# Variants of a minibinder against FliW

The target was the flagellar assembly factor FliW from Nocardioides.

Target sequence: MQLAHPTTVETATPERADSSTAGIPVLEMVQPLAGFPDDRRFALARLDDTGLVCDLRSLDDPNLSFVVVPPASFFADYSPEIDESVTAELGIEDESDLLALVVVTLGDTPDSATANLLAPVLVNHRTQRAGQYLLADLDLPMRAPLSSASTS

Starting binder sequence: SDDVVKNPNGIKLTKRLRKKVFLIFEFMKILQNYRAEREKIKGKGKKARRKLKKKYRKKLRKLMKKMRKYLTENDLKEVRDMFEEELKQ

In silico complex, binder last:
């Protein structure tokens, strides 16, 4: 990896998260969610003012939606390596283009929620291209608890 | 108290923010449960659908009383609008 340039200039401004007055961003799934190959367009709507919880709703099937969260907000050590083929497919040109989201499985109580850290949904928020990709580190959990392990 | 998990974006998950997140999860579970029950009554007619909607409006109203302590009025409007849009399905 040859990163001779400073790439930190744009990482502080995920502009699409701030454009709520312009409507809800629509993502094009260039790599569909596993099990949903026909759902190619998703609306990504924030569920709070900070964007810690979002709804990812299919425009092709109105009964299909997923709860997604930015994994870095919940898992401080989560920093997976993203293959160059993935960044090329998404048109990512620097770190500031990339938004990582993980699908949350809700349980019977809010504190039983888990996140799929093995297969994030990666979004180029500049182009709105997105995809779900299985990461090479197969030890990453598919059902990581979102609360601290003890109590909540 | 601060048993908050730090994240690399610099957003500290305070006790208040964690509570807000979990209330939003509770809302999303209400939606999931509504969708599941809607599928179970598919084909049973308008009376069954109206009864189901009334049940879930009551559940949401109870949850929104708790949410008022943690979410802004604008956030509460978005939650309500999202729920009502779901009921139109």
């Amino acid at each position: 990896m040859q990163l001779a340039h400073p790439t930190t200039v744009e990482t502080a401004t995920p502009e699409r998260a701030d454009s709520s007055t312009a409507g809800i961003p629509v993502l094009e799934m260039v790599q569909p969610l596993a099990g949903f190959p026909d759902d190619r367009r998703f609306a990504l709507a924030r569920l709070d003012d900070t964007g810690l919880v979002c709804d990812l709703r299919s425009l092709d099937d109105p009964n299909l939606s997923f709860v997604v969260v930015p994994p870095a907000s919940f898992f401080a050590d989560y920093s997976p390596e993203i293959d160059e083929s993935v960044t090329a497919e998404l048109g990512i040109e620097d770190e500031s283009d990339l938004l990582a989201l993980v699908v949350v499985t809700l349980g019977d109580t809010p504190d039983s929620a888990t996140a799929n850290l093995l297969a994030p949904v990666l979004v180029n928020h500049r182009t709105q291209r997105a995809g779900q990709y299985l990461l090479a580190d197969l030890d990453l959990p598919m059902r990581a608890p979102l609360s601290s392990a003890s109590t909540s | 108290s601060d048993d908050v998990v730090k994240n690399p974006n610099g957003i500290k998950l305070t006790k208040r923010l964690r509570k807000k997140v979990f209330l939003i999860f509770e809302f999303m579970k209400i939606l999931q449960n509504y969708r599941a029950e809607r599928e179970k009554i598919k084909g049973k007619g308008k009376k069954a659908r109206r009864k189901l909607k009334k049940k879930y409006r009551k559940k949401l109203r109870k949850l929104m009383k708790k949410m008022r302590k943690y979410l802004t009025e604008n956030d509460l409007k978005e939650v309500r609008d999202m729920f009502e849009e779901e009921l139109k399905q």

All structures and binding effects described here were computed, and none was measured.

## Variant 1: lysine 6 to methionine

The binder's loop residue Lys6 grazed target Ala76. Taken on its own, the methionine replacement appeared to disfavor predicted binding. No reliable pose emerged, and the faint original contact did little to explain the loss.

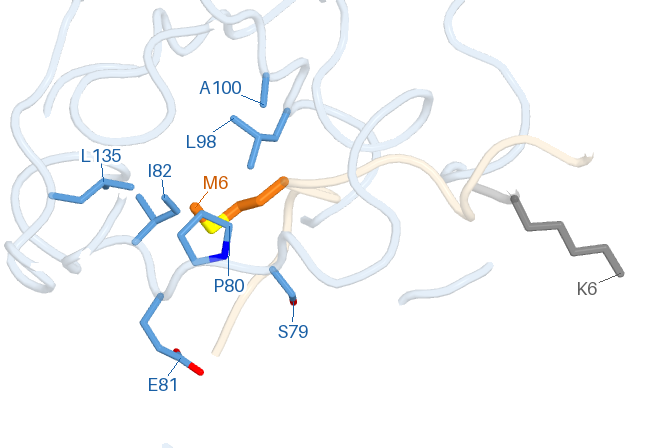
Lysine 6 (gray) to methionine (orange), overlaid on the parent pose, with target residues including Pro80, Glu81 and Ile82 in blue. Each close-up shows one of several predicted models, with close polar atoms joined by dashes; some don't hold up in repeat predictions, and the text doesn't count them.

## Variant 2: lysine 6 to isoleucine, methionine 28 to alanine

Lys6 lay at the edge of target Ala76, while Met28 in binder helix 1 rested against target Leu47 and Val67. What the pair did to modelled binding was weaken it. The binder could not be placed with confidence. Alanine probably left a hydrophobic patch uncovered, although its effect was not isolated.

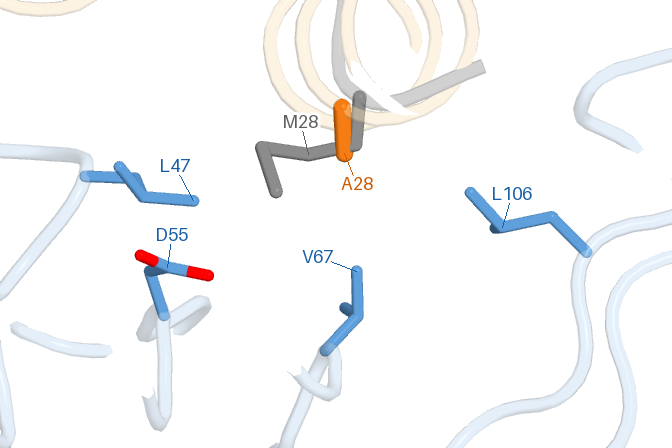
Methionine 28 to alanine, overlaid on the parent pose near target Leu47, Asp55, Val67 and Leu106.

## Variant 3: asparagine 7 to histidine

The binder's loop residue Asn7 sat against target Ala72. With histidine present, the binder's hold was predicted to loosen sharply. The resulting pose was uncertain, so a poor fit of the larger ring remained only a possibility.

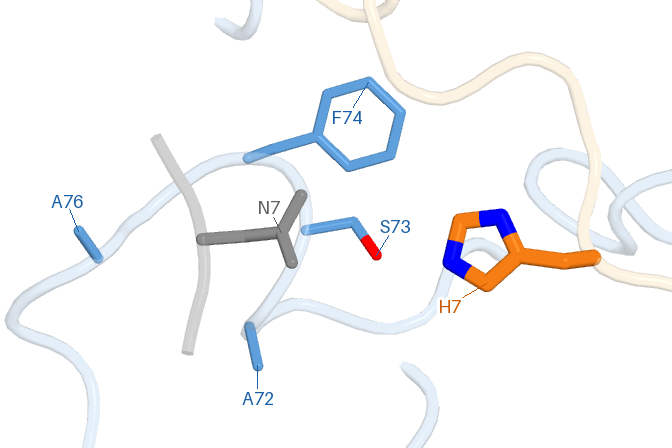
Asparagine 7 to histidine, overlaid on the parent pose near target Ala72, Ser73 and Phe74.

## Variant 4: aspartate 75 to glutamate

Asp75 in binder helix 3 touched target Asp48 and hydrogen-bonded to the backbone of Asp49, close to that residue's negative charge. Status of the replacement: predicted affinity greatly improved over the parent sequence, and Glu75 was carried forward.

In a shifted pose, Glu75 kept the hydrogen bond and lay against both aspartates. Like charges remained close, so the benefit probably came from the reach of the extra methylene, which may have eased the hydrogen-bond geometry.

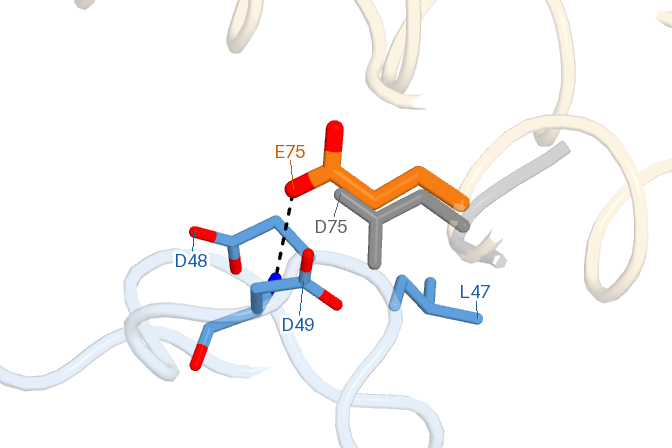
Aspartate 75 to glutamate beside target Leu47, Asp48 and Asp49.

## Variant 5: phenylalanine 25 to tryptophan

Phe25 in binder helix 1 nestled among target Val53, Val67, Val69, Leu106, Ala113 and Leu146. Tryptophan here was expected to lower affinity severely. No dependable pose was obtained, and the bulkier indole probably overfilled this hydrophobic pocket.

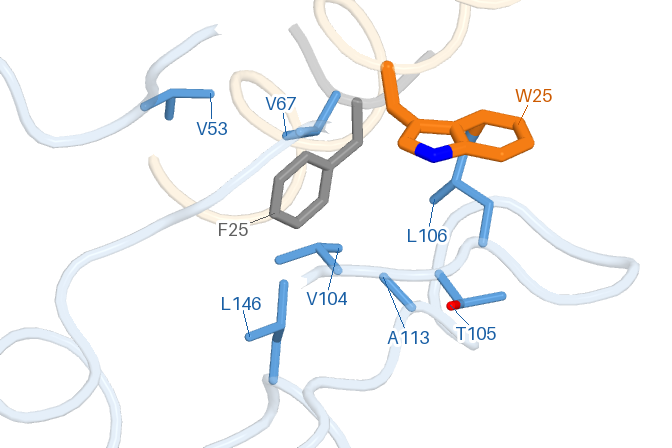
Phenylalanine 25 to tryptophan among target Val53, Val67, Leu106 and Leu146.

## Variant 6: leucine 17 to glutamine, glutamate 78 to arginine

Leu17 in binder helix 1 touched target Leu52, while Glu78 in helix 3 had no lasting target contact. Checked in silico, the pair looked like an upgrade, and both entered the parent sequence.

Gln17 still met Leu52. Arg78 formed a salt bridge with target Asp49, hydrogen-bonded to the Ala17 backbone, and lay against Ala17, Asp18 and Leu47. As the pose moved, binder Arg18 reached target Thr151, and binder Ile11 left target Thr50 and Leu52. Reversing the charge beside an acidic loop plausibly helped, but neither replacement was tested alone.

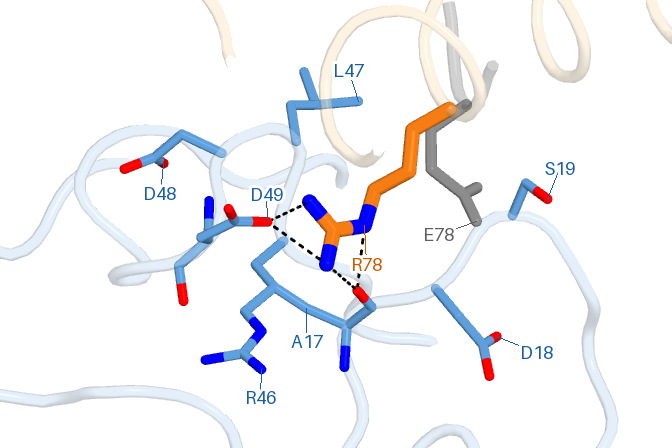
Glutamate 78 to arginine near target Ala17, Asp18, Leu47 and Asp49.

## Variant 7: isoleucine 11 to glycine, arginine 18 to lysine

The binder's loop residue Ile11 brushed target Thr11, Ala72 and Ser73, and Arg18 in helix 1 leaned on target Ser150 and Thr151. Taken together, the replacements appeared to strongly disfavor predicted binding. The complex was too uncertain to show new contacts, and either change could have contributed.

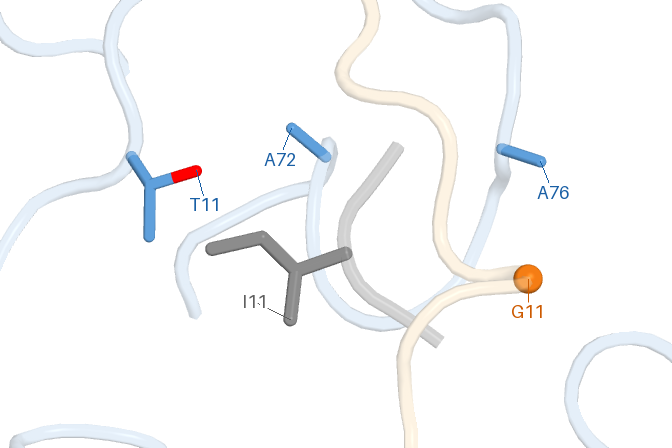
Isoleucine 11 to glycine, overlaid on the parent pose near target Thr11, Ala72 and Ala76.

## Variant 8: isoleucine 11 to glycine

Here only Ile11 changed, with its light contacts to target Thr11, Ala72 and Ser73. What glycine did to computed binding was weaken it greatly. Again no trustworthy pose resulted, so this replacement sufficed for a large loss without Lys18. Glycine may have made the loop too flexible.

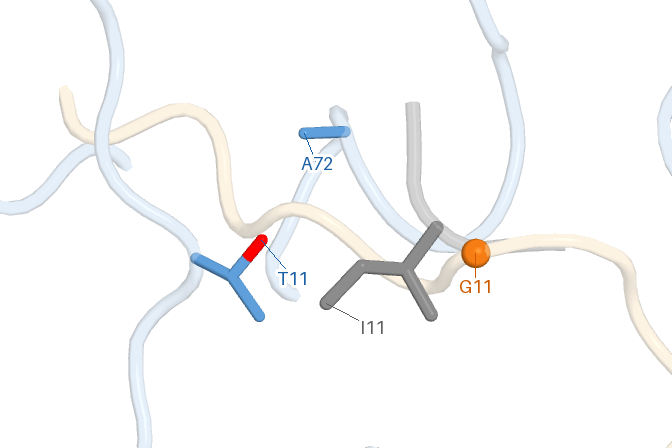
Isoleucine 11 to glycine, overlaid on the parent pose near target Thr11 and Ala72.

## Variant 9: lysine 65 to arginine, asparagine 74 to serine

Lys65 in binder helix 2 had no regular target partner, and Asn74 in helix 3 skimmed target Asp49. With both replacements present, the binder's hold was predicted to loosen. The pose shifted, Arg65 stayed unengaged, and Ser74 gained a hydrogen bond to Asp49. These contacts did not explain the decline.

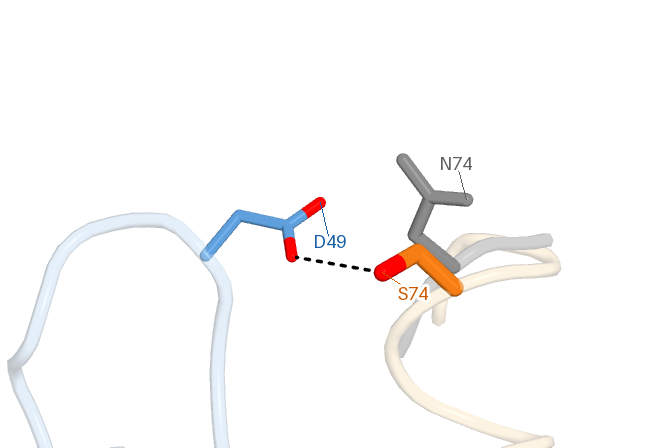
Asparagine 74 to serine beside target Asp49.

## Variant 10: arginine 18 to tyrosine, glutamate 75 to aspartate

Binder Arg18 touched target Ser150 and Thr151, while Glu75 engaged target Asp48 and Asp49. Status of the pair: predicted affinity much diminished versus the parent sequence. No reliable placement was found. Shortening residue 75 presumably undid the gain of variant 4, though tyrosine's share remained unknown.

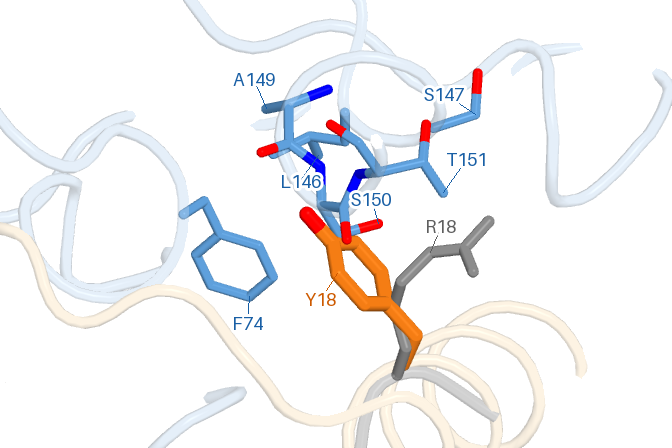
Arginine 18 to tyrosine, overlaid on the parent pose near target Phe74, Ser150 and Thr151.

## Variant 11: aspartate 3 to serine, leucine 13 to arginine

In the binder's N-terminal loop, Asp3 made no consistent target contact, while Leu13 covered target Leu52 and Phe74. Checked in silico, the pair looked like a downgrade.

Neither new residue engaged the target. Binder Arg18 lost target Thr151, and binder Lys20 lost its salt bridge to target Asp48. Giving up leucine's hydrophobic contacts was a likely cause, but Ser3 could not be excluded.

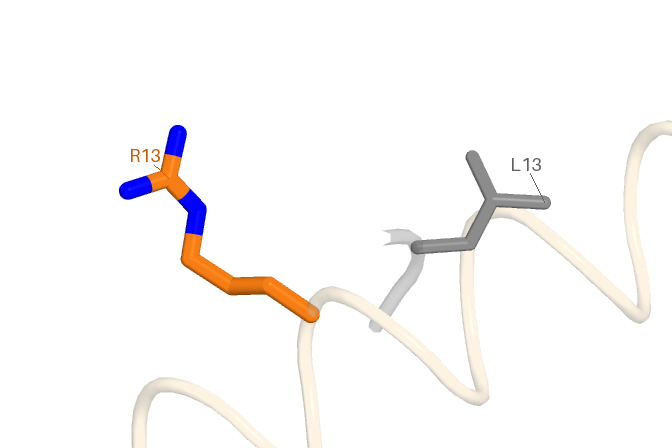
Leucine 13 to arginine, with the parent overlaid on the new pose and no target residue close enough to draw.

## Variant 12: aspartate 3 to histidine

Binder Asp3, which lacked a stable target partner, was replaced alone. Histidine here was expected to lower affinity substantially. His3 also found no partner, but the pose moved, separating binder Arg18 from target Thr151 and breaking the salt bridge from binder Glu86 to target Arg57. The effect was presumably indirect.

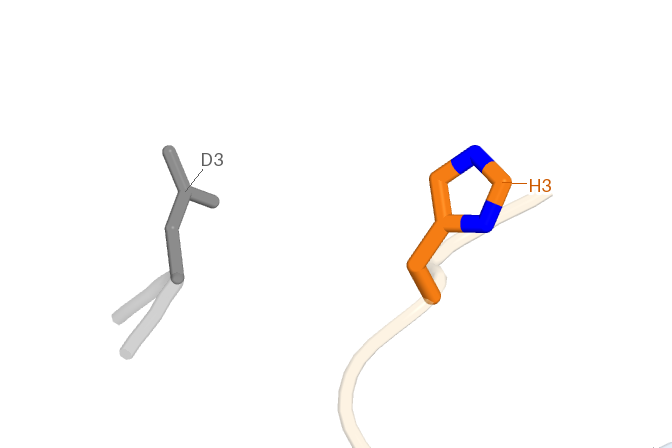
Aspartate 3 to histidine, with the parent overlaid on the new pose and no target residue within drawing range.

## Variant 13: asparagine 9 to valine, phenylalanine 22 to leucine

The binder's loop residue Asn9 grazed target Ala76, and Phe22 in helix 1 lay on target Pro110. Taken together, the replacements appeared to heavily disfavor modelled binding.

In the altered pose, Val9 brushed target Ala72 and Ser73, Leu22 kept Pro110, and binder Arg18 lost target Thr151. An aromatic ring may suit proline better than leucine does, or valine may have strained the loop.

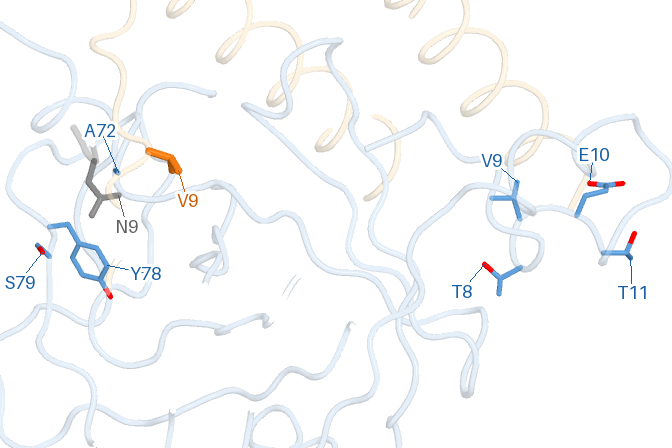
Asparagine 9 to valine near target Thr11, Ala72 and Tyr78.

## Variant 14: isoleucine 24 to leucine, aspartate 81 to glutamate

Ile24 in binder helix 1 contacted target Leu47 and Val53, while Asp81 in helix 3 touched and hydrogen-bonded to target Ser19. What the pair did to predicted binding was strengthen it, and both were carried forward.

Leu24 kept both partners and added target Asp48, and binder Phe27 reached Leu47. Glu81 had no lasting contact. Leucine's different branching may have improved the fit, although the two effects were not separated.

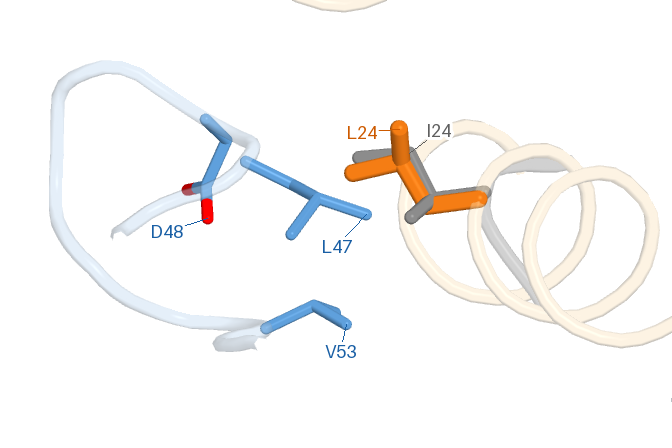
Isoleucine 24 to leucine beside target Leu47, Asp48 and Val53.

## Variant 15: lysine 6 to methionine

In the updated parent sequence, Lys6 lightly touched target Ala149. With methionine present, the binder's hold was predicted to loosen greatly. Met6 settled against target Met142, but the pose shifted and binder Phe22 lost target Pro110. As in variants 1 and 2, a hydrophobic residue here may have disturbed the loop's placement.

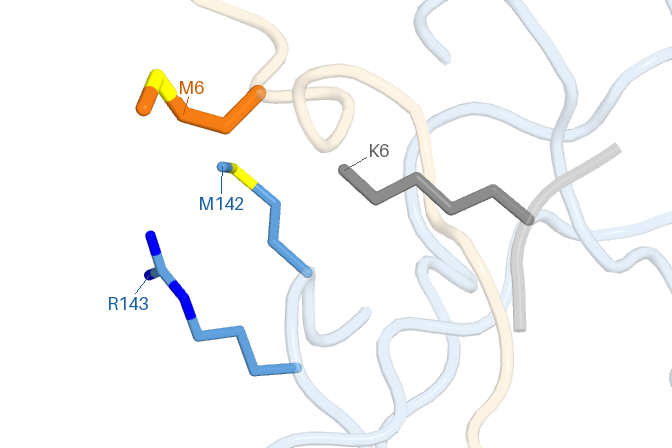
Lysine 6 to methionine near target Met142 and Arg143, with the parent overlaid on the new pose.

## Variant 16: asparagine 7 to threonine

Binder Asn7 now rested on target Ala149. Status of the replacement: computed affinity sharply diminished versus the parent sequence.

Thr7 lost that contact, while a change of pose brought binder Leu13 onto target Ser73 and let binder Arg18 hydrogen-bond to the backbone of target Leu146. Together with variant 3, this suggested that asparagine supported a particular loop shape.

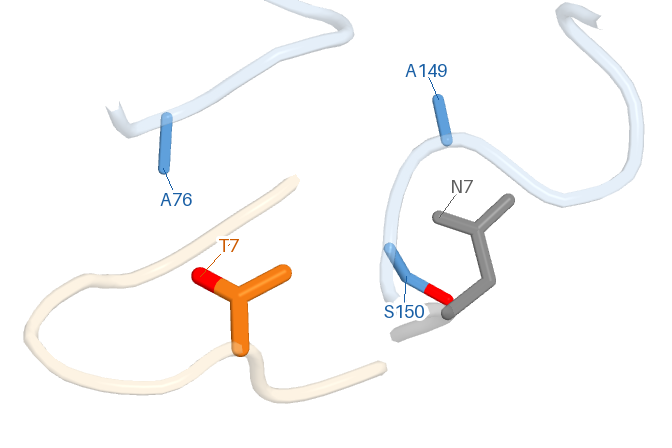
Asparagine 7 to threonine near target Ala76, Ala149 and Ser150, with the parent overlaid on the new pose.

## Variant 17: arginine 35 to threonine

Arg35 in binder helix 1 hydrogen-bonded to target Ser65 and sat near the like-charged target Arg57. Checked in silico, threonine looked like a wash, and the parent sequence was kept. The pose shifted, and Thr35 only skimmed target Asn63. Reduced repulsion may have offset the lost hydrogen bond.

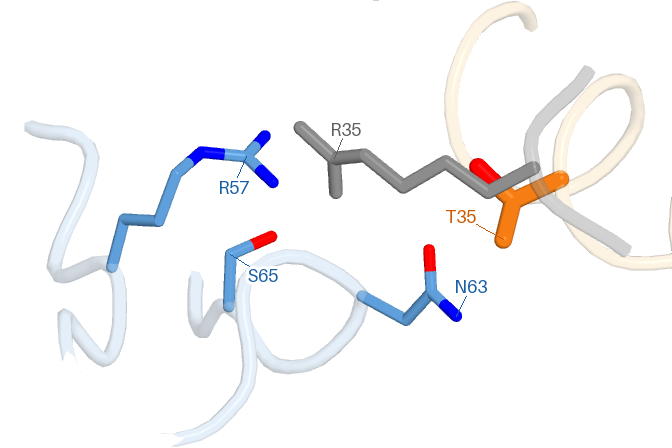
Arginine 35 to threonine near target Arg57, Asn63 and Ser65.

## Final design and what the predictions favored

Variant 14 ranked highest, with predicted binding far better than that of the start. It carried leucine 17 to glutamine, isoleucine 24 to leucine, aspartate 75 to glutamate, glutamate 78 to arginine and aspartate 81 to glutamate.

Final binder sequence: SDDVVKNPNGIKLTKRQRKKVFLLFEFMKILQNYRAEREKIKGKGKKARRKLKKKYRKKLRKLMKKMRKYLTENELKRVREMFEEELKQ

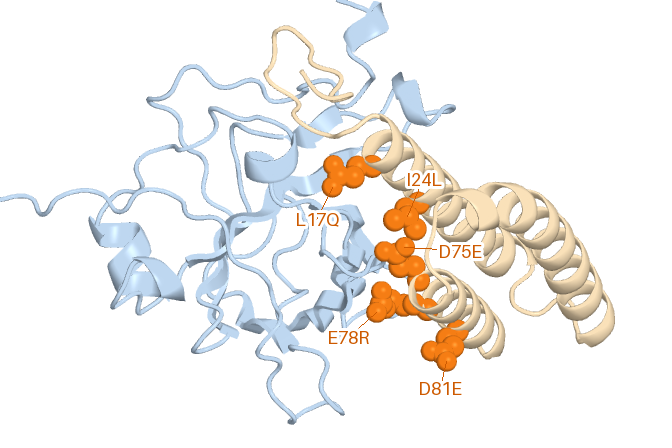
The final complex, with the target pale blue, the binder pale orange and side chains differing from the start as orange spheres.

The predictions favored a hydrophobic face on binder helix 1. Val21, Leu24, Phe27 and Met28 covered a target surface including Leu47, Leu52, Val53 and Val67, and Phe22 met target Pro110. At the center, Phe25 filled a pocket where phenylalanine fared far better than tryptophan.

Around the target's acidic Asp48 and Asp49, they favored long, charged binder side chains. Lys20 and Arg78 supplied salt bridges, and Glu75, the only gain isolated to one replacement, bonded to the backbone. Binder Glu86 added a salt bridge to target Arg57.

They also favored preserving the binder's N-terminal loop, where Ile11 and Leu13 met target Phe74. The single replacements to avoid there were histidine at 3, methionine at 6, histidine or threonine at 7, and glycine at 11, even where the original residue made little contact with the target.